A tyrosine on a helix, with leucines nearby, lies at the heart of the site that this antibody Fv covers on a DUF732 domain-containing protein from Synechococcales. All structures and binding effects here are computed, not measured at the bench.

Target: MAAVITLAGGHGTALAASPLLESVKQNPQVAKSLCNELRQLNGQGIRSTSPQAIAMVAQRQNISLADAEIVTTYVVGLHCPDVR

Starting antibody: VH: EVQLQQSGPELVQPGASVKISCKTSGYTFTDHVMHWVKQSHGKSLEWIGGIIPKYSLPSYKQSFKDKATLTVDKSSSTAYMELNSLTSEDSAVYYCATDRLDYWGQGTLVTVSA VL: DILLTQSPAILSVSPGERVSFSCRASQSVGNNLHWFQQRINGSPRLLIEYVSQSVSGIPSRFSGSGSGTDFTLTINSVESEDIADYYCQQVKDGIHTFGSGTKLEIK

Computed backbone of the complex, before any changes:
């Protein structure tokens, strides 16, 4: 009986947000800092959604590539769409 | 051939909730932010929030954080906005629009009557 | 919050005249400023993006300029189909704002 409840909850993106993503959602200055980091990469000719940019974000923020992709997509999409 | 088709007009009582749909076609739904915009009669446009469909990650303007809930159904390429605890101040036309605001739905009129 | 103030609220011109719409930001918004047209009973329509960049399908009589806090949309020669409300819009640091709007009327 209890297994039915736990089994049914496995749909969709139930991924726990990384601490960085939660920080971005709660603190505009963290989002601004990430936007500025991505602008600096754009100035070096590196697109914000490229594998290279995501790897650099992952390294600088000490997070997984998956978490870096999610937070970068969120920040570019909703905070600084001018960053490319 | 990008199309955003919104659900029809709503006439509701104060205190109720309404859920507006925005069904999309002609582009890859998960690749683009979906925005929601409010326009009260005779007034300017007001951004409510946006959602990243790939991760179901919404962001809201602060004044709408407790009013609106943005969700998506990726399998049907449809975005939703639910407005709760409706008051007369929520009477407006509501639009969905793509990430550069270059494609807009036709709008959904919500009328909250006493 | 960043306020976008459009002036005047109403512009009344004759067909063929050149008209300019003003949008002033309460602080600098960089280049992330865009212009929209909304005809009566219509949805907003993107006219100019990133201050001055043309949008596919928009007549060349529409142009944009400005920087910092002061931005202008110009219609070089107004046509009757241009009767509409006009809005500027910006995004900076997650803050999304539309201007107060300017109504264009034809005398």
């Amino acid at each position: 009986m209890a297994a039915v409840i736990t089994l049914a909850g496995g749909h969709g993106t139930a991924l726990a947000a990384s601490p960085l993503l939660e920080s971005v959602k709660q603190n505009p200055q963290v989002a601004k800092s990430l936007c500025n980091e991505l602008r600096q990469l754009n100035g070096q000719g590196i697109r914000s959604t490229s594998p290279q940019a995501i790897a650099m974000v992952a390294q600088r923020q000490n997070i997984s590539l998956a978490d870096a992709e999610i937070v970068t997509t969120y920040v570019v999409g909703l905070h600084c769409p001018d960053v490319r | 051939e990008v199309q955003l088709q919104q659900s029809g007009p709503e006439l509701v009582q104060p205190g109720a909730s309404v859920k507006i749909s925005c069904k999309t076609s002609g582009y890859t739904f998960t690749d683009h932010v979906m925005h929601w915009v409010k326009q009260s009669h005779g007034k300017s446009l007001e951004w409510i929030g946006g959602i990243i469909p790939k991760y179901s990650l919404p962001s809201y303007k602060q004044s709408f954080k407790d009013k609106a809930t943005l969700t998506v159904d990726k399998s049907s390429s449809t975005a939703y906005m639910e407005l709760n605890s409706l008051t007369s101040e929520d009477s407006a036309v509501y639009y969905c629009a793509t990430d550069r605001l270059d494609y807009w739905g036709q709008g959904t009129l919500v009328t909250v009557s006493a | 919050d960043i306020l976008l103030t459009q002036s005047p609220a109403i512009l009344s011109v004759s067909p063929g005249e050149r008209v300019s719409f003003s949008c002033r930001a309460s602080q600098s918004v960089g280049n992330n400023l865009h212009w929209f047209q909304q005809r009566i009973n219509g949805s907003p329509r993107l006219l100019i993006e990133y201050v001055s960049q043309s949008v596919s399908g928009i007549p060349s009589r529409f142009s944009g300029s400005g920087s910092g806090t002061d931005f202008t949309l110009t219609i070089n020669s107004v046509e009757s189909e241009d009767i509409a409300d006009y809005y500027c819009q910006q995004v900076k640091d997650g803050i999304h704002t539309f201007g107060s709007g300017t109504k264009l009327e034809i005398k």

Antibody residues are marked HC (heavy chain) or LC (light chain) and numbered sequentially along each chain; unmarked residues belong to the target. At the start, CDR-H2 covers the helical surface from E69 to L78, including that tyrosine, Y74, while the LC meets K32 and the stretch from L78 to D82. Each variant is compared with its parent, the best design so far.

What does HC P58G/R100P do?

It is predicted to be neutral, and the parent stays. HC P58 only grazes Y74 and L78, and glycine adds a backbone hydrogen bond to Y74 with no evident gain. HC position 100 makes no lasting contact as either residue.

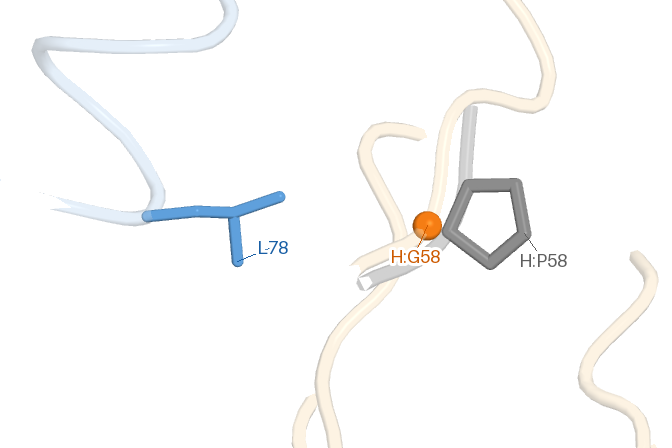
HC P58G beside L78, with the old side chain gray, the new one orange and target residues blue. In every panel, a dashed line is a polar contact in that particular model; only those that persist from model to model count as bonds in the text.

How does HC I52L/D99S with LC V91L fare?

This variant is predicted to be strongly deleterious and cannot be placed reliably on the target. In the parent, HC I52 rests against T73, Y74 and L78, LC V91 meets P81, and HC D99 has no stable partner. Reshaping a snug hydrophobic contact may be responsible, but no mutation is isolated.

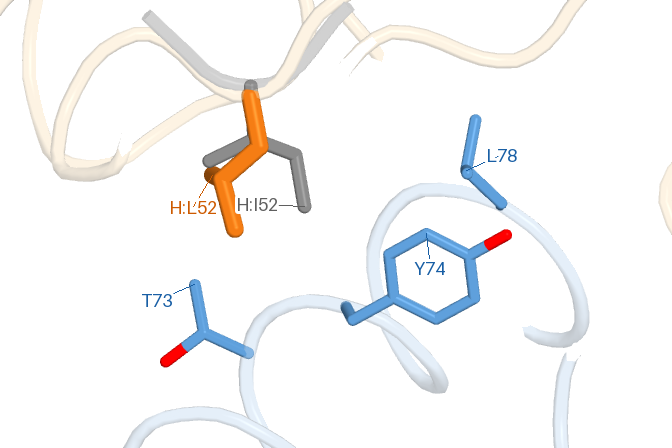
HC I52L with T73, Y74 and L78.

What happens when HC P58G accompanies LC N32Y?

The pair is predicted to be deleterious. LC N32 skims P81 and D82, whereas tyrosine lies against D82 and hydrogen-bonds to it and R39. HC G58 merely brushes Y74. The antibody also shifts, bringing HC R100 near R84, where repulsion between positive charges may outweigh the new bonds.

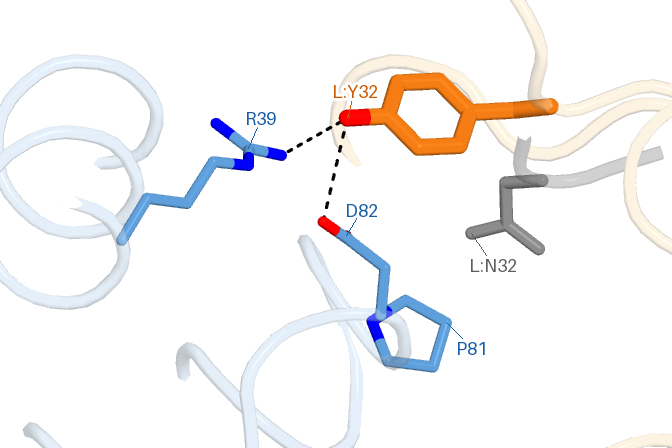
LC N32Y with R39, P81 and D82.

What about HC V33W/P58V?

The prediction is strongly deleterious, with no dependable pose. HC V33 sits against G77, where the missing side chain allows a close approach that tryptophan could obstruct. The more peripheral HC P58V may contribute too.

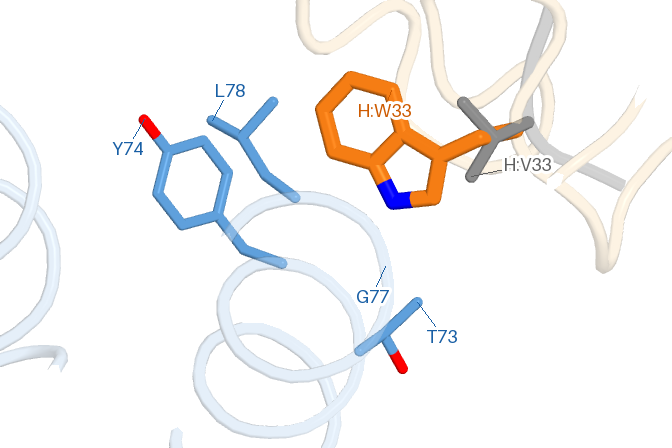
HC V33W with T73, Y74, G77 and L78.

How does HC S56G/P58G with LC N32Y compare?

It is predicted to be strongly deleterious, yielding no convincing complex. HC S56G alone separates it from the earlier HC P58G and LC N32Y pair. That serine has no persistent target contact, so a second new glycine may loosen CDR-H2.

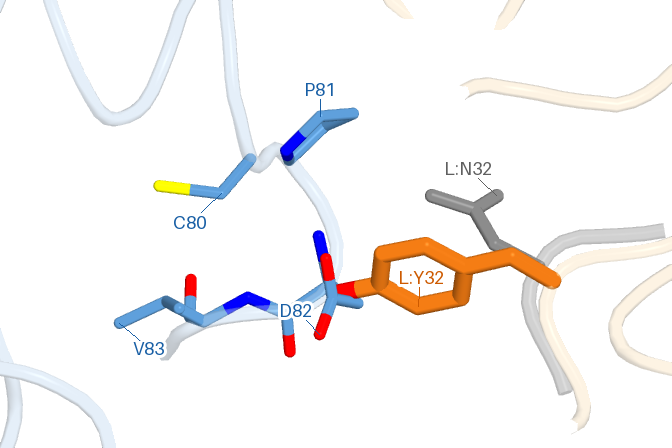
LC N32Y overlaid on the parent's pose, near P81 and D82.

What follows from LC N32Y/L33F?

These mutations are predicted to be beneficial, and the variant becomes the parent. Tyrosine turns glancing contacts with P81 and D82 into packing, plausibly because aromatic rings sit well on proline. LC Y50 leaves D82 and lies against R84. LC F33 has no regular target contact and may support the loop, though the credit cannot be divided.

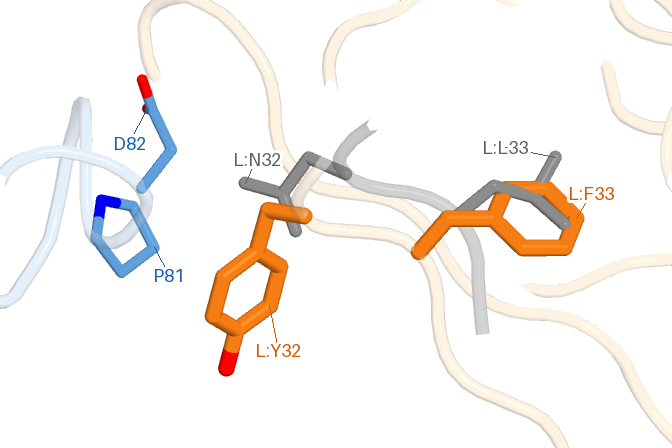
LC N32Y/L33F with P81 and D82.

What is the effect of LC N31H/Y32W?

A strongly deleterious effect is predicted, and the pose becomes uncertain. LC N31 hardly reaches D82, while LC Y32 covers P81 and D82. Tryptophan may be too bulky there, although the histidine could also matter.

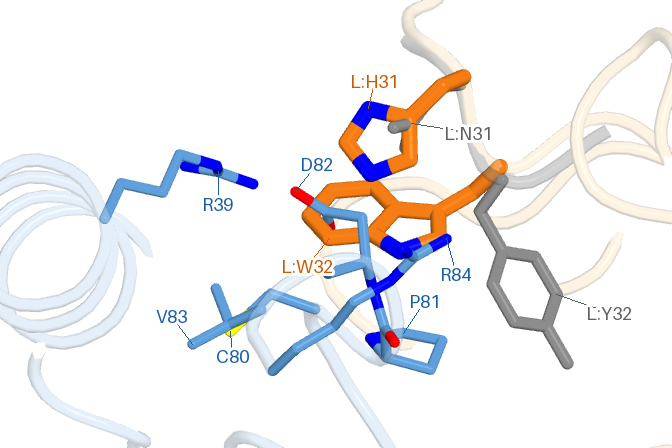
LC N31H/Y32W overlaid on the parent's pose, near R39, P81, D82 and R84.

How does HC H35T with LC Y50N turn out?

It is predicted to be strongly deleterious. The shorter side chains give up HC H35's light touch on G77 and L78 and LC Y50's packing against R84. HC I52 gains contact with T73, apparently too little to compensate.

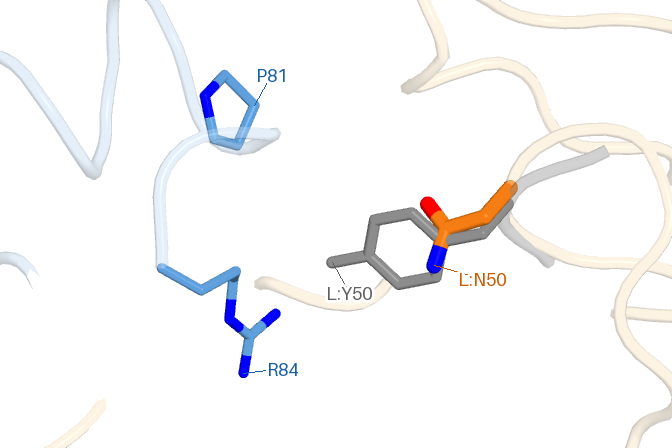
LC Y50N with P81 and R84.

What do HC G50Y/I52V and LC Y50V do together?

They are predicted to be strongly deleterious, leaving no trustworthy pose. HC G50 just reaches L78, so tyrosine may crowd that spot. The valines could also thin the contacts of HC I52 with Y74 and L78, and of LC Y50 with R84.

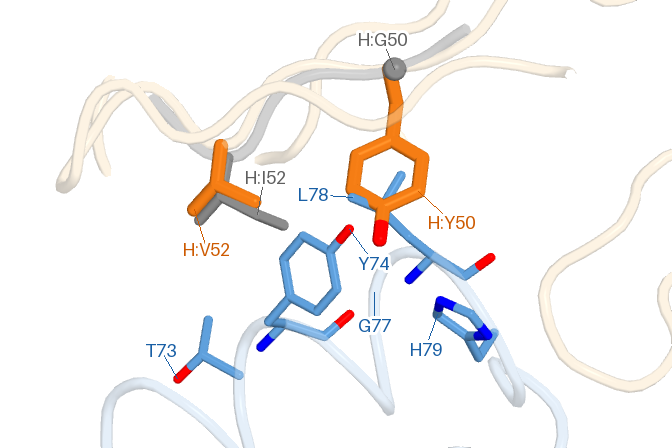
HC G50Y/I52V overlaid on the parent's pose, near T73, Y74 and L78.

And HC G50M with LC Y50W/G94L?

This combination is also predicted to be strongly deleterious, with no clear placement. The backbone of LC G94 hydrogen-bonds to that of H79, a close approach that leucine might prevent. Added bulk at HC position 50, near L78, or LC position 50, near R84, could equally interfere.

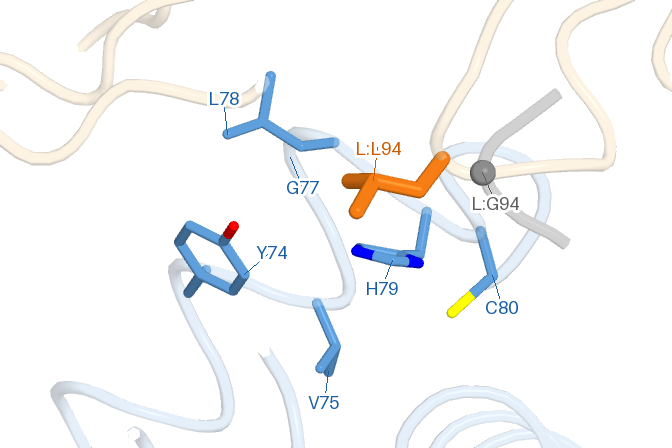
LC G94L overlaid on the parent's pose, near L78, H79 and C80.

What comes of LC Y32Q/G94N?

The predicted result is strongly deleterious. Glutamine trades packing against P81 and D82 for a hydrogen bond to the H79 backbone, while asparagine touches H79 without glycine's backbone bond. The antibody moves, LC V91 leaves P81, and LC D93 loses K32 and H79, suggesting a broadly disturbed LC fit.

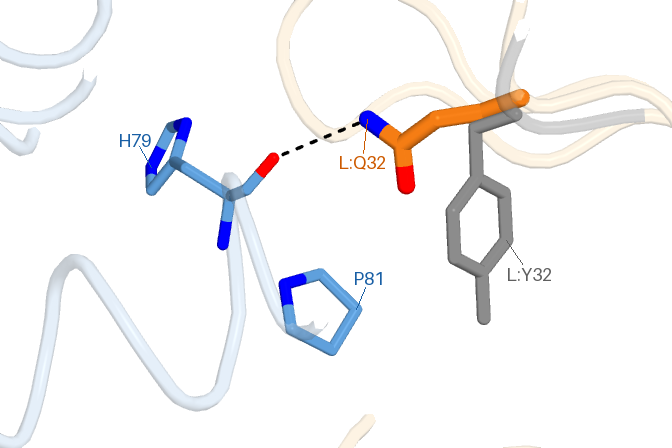
LC Y32Q with H79 and P81, the parent overlaid on the variant's pose.

How does HC R100P with LC V29D/V91L fare?

It is predicted to be beneficial and takes over as parent. LC V29 lacks a stable contact, but aspartate forms a salt bridge with the target's K32. LC L91 keeps the P81 contact, and HC position 100 still has no steady partner. Elsewhere, LC D93 moves from K32 to P28, LC Y50 replaces LC Y32 against D82, and HC S59 loses Y74. The charge pair is a plausible but unisolated source of the gain.

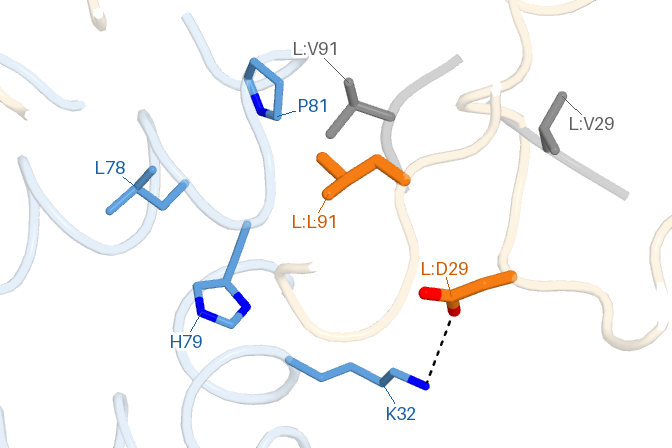
LC V29D/V91L with the target's K32, L78, H79 and P81.

What happens with HC I52D and LC D93F?

They are predicted to be strongly deleterious, and no reliable complex emerges. Aspartate would bury a charge where HC I52 meets Y74 and L78, which is usually costly. Phenylalanine may also fit poorly where LC D93 meets P28.

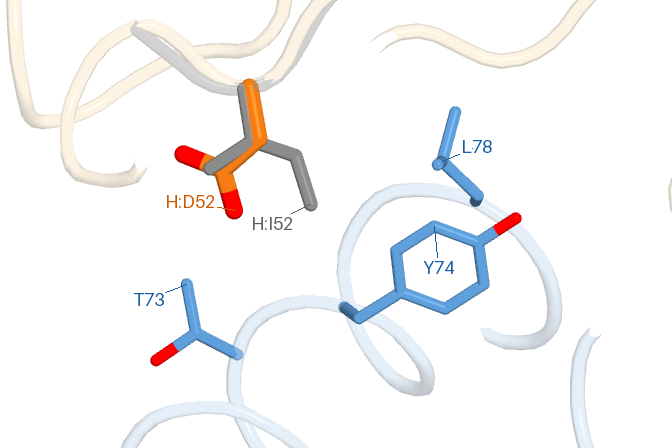
HC I52D overlaid on the parent's pose, near T73, Y74 and L78.

What does HC V33T/Y55A/P58M change?

The variant is predicted to be deleterious. Alanine removes HC Y55's hydrogen bond to E69 and its packing against I70 and T73, and HC K54's salt bridge to E69 disappears too. These losses seem to outweigh several new contacts, including a hydrogen bond from HC T33 to the G77 backbone. HC position 58 remains marginal.

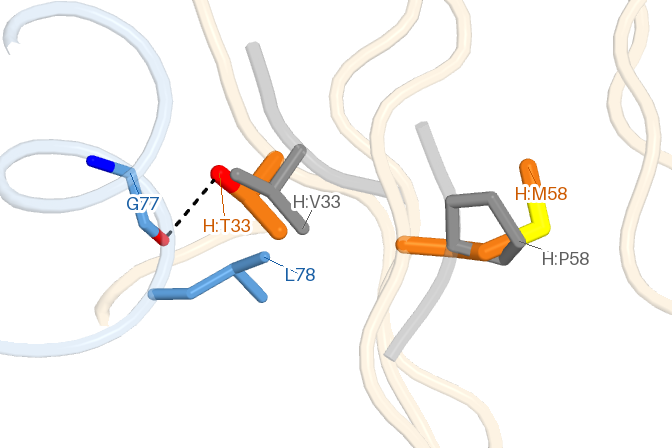
HC V33T/P58M with G77 and L78.

What about HC L57A with LC D29N?

The pair is predicted to be strongly deleterious, with no settled pose. Alanine probably cannot reach L21 and Y74 as leucine does, and asparagine lacks the charge that pairs with K32. Either loss could matter.

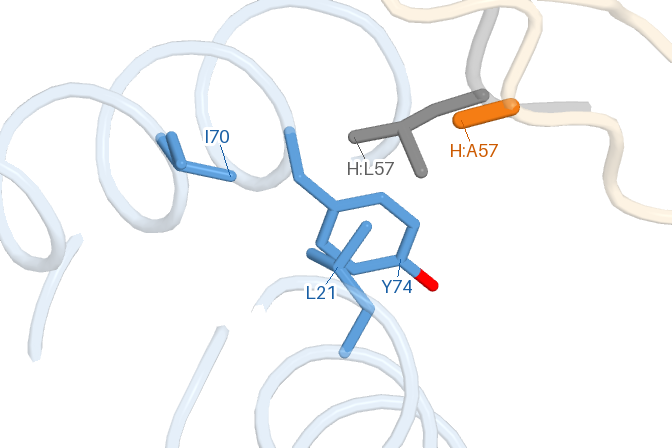
HC L57A with L21, I70 and Y74.

How does HC I52L/P58A/P100R compare?

A deleterious effect is predicted. HC L52 contacts T73 instead of Y74 and L78, although HC V33 picks up L78. The other two positions keep their minimal involvement, hinting that isoleucine's branching suits this surface better.

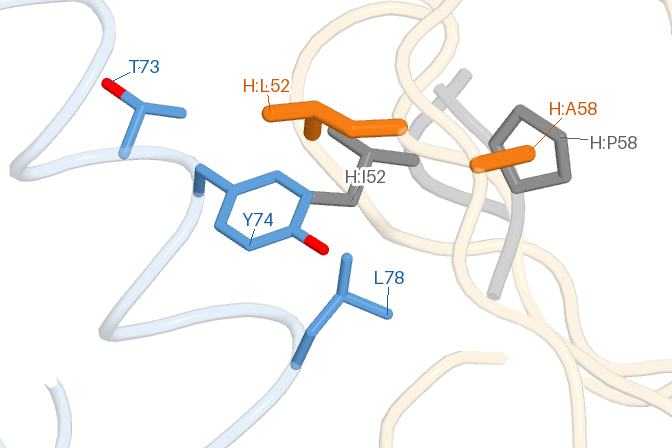
HC I52L/P58A with T73, Y74 and L78.

What results from HC D99L with LC Y32R/Y50D?

It is predicted to be deleterious. LC R32 gains a salt bridge to D82, but both tyrosine contacts, with P81 and D82, vanish, as does HC D99's faint touch on G77 and P81. One charge pair apparently cannot replace that packing.

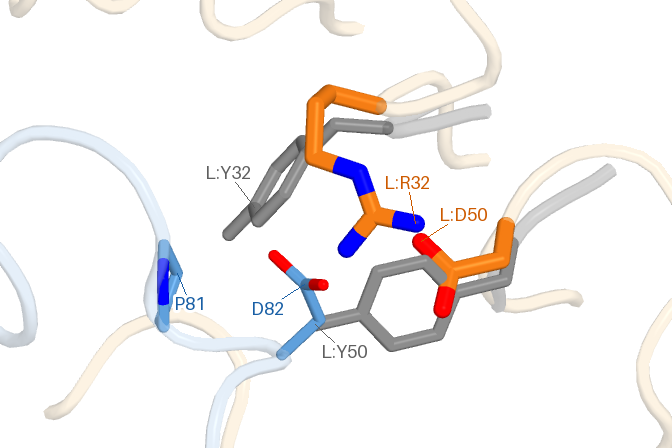
LC Y32R/Y50D with P81 and D82.

The best design overall carries HC R100P and LC V29D/N32Y/L33F/V91L. It is predicted to be far better than the start, with a confidently modelled interface.

Final antibody: VH: EVQLQQSGPELVQPGASVKISCKTSGYTFTDHVMHWVKQSHGKSLEWIGGIIPKYSLPSYKQSFKDKATLTVDKSSSTAYMELNSLTSEDSAVYYCATDPLDYWGQGTLVTVSA VL: DILLTQSPAILSVSPGERVSFSCRASQSDGNYFHWFQQRINGSPRLLIEYVSQSVSGIPSRFSGSGSGTDFTLTINSVESEDIADYYCQQLKDGIHTFGSGTKLEIK

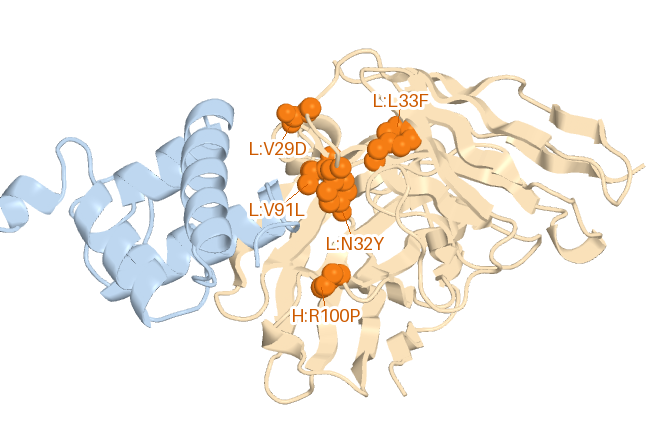
The final complex, with the target pale blue, the antibody pale orange and side chains that differ from the start as orange spheres.

On this target's helical surface, the predictions favor closely fitted hydrophobic side chains: HC I52 against Y74 and L78, HC L57 against L21 and Y74, and compact HC V33 against G77. HC S59 adds contact with L78, aromatic HC Y55 covers I70 and T73, and both it and positive HC K54 engage E69. For the LC, they favor acidic D29 opposite the target's K32, with LC Y32 and LC L91 around P81, LC Y50 against D82 and LC D93 against P28.

Since the mutations come in groups, the cautions are inferences. The predictions argue against bulk at HC V33, HC G50 or LC G94, against charge or altered branching at HC I52, against extra glycines accumulating in CDR-H2, and against trimming HC L57 or replacing the interface tyrosines.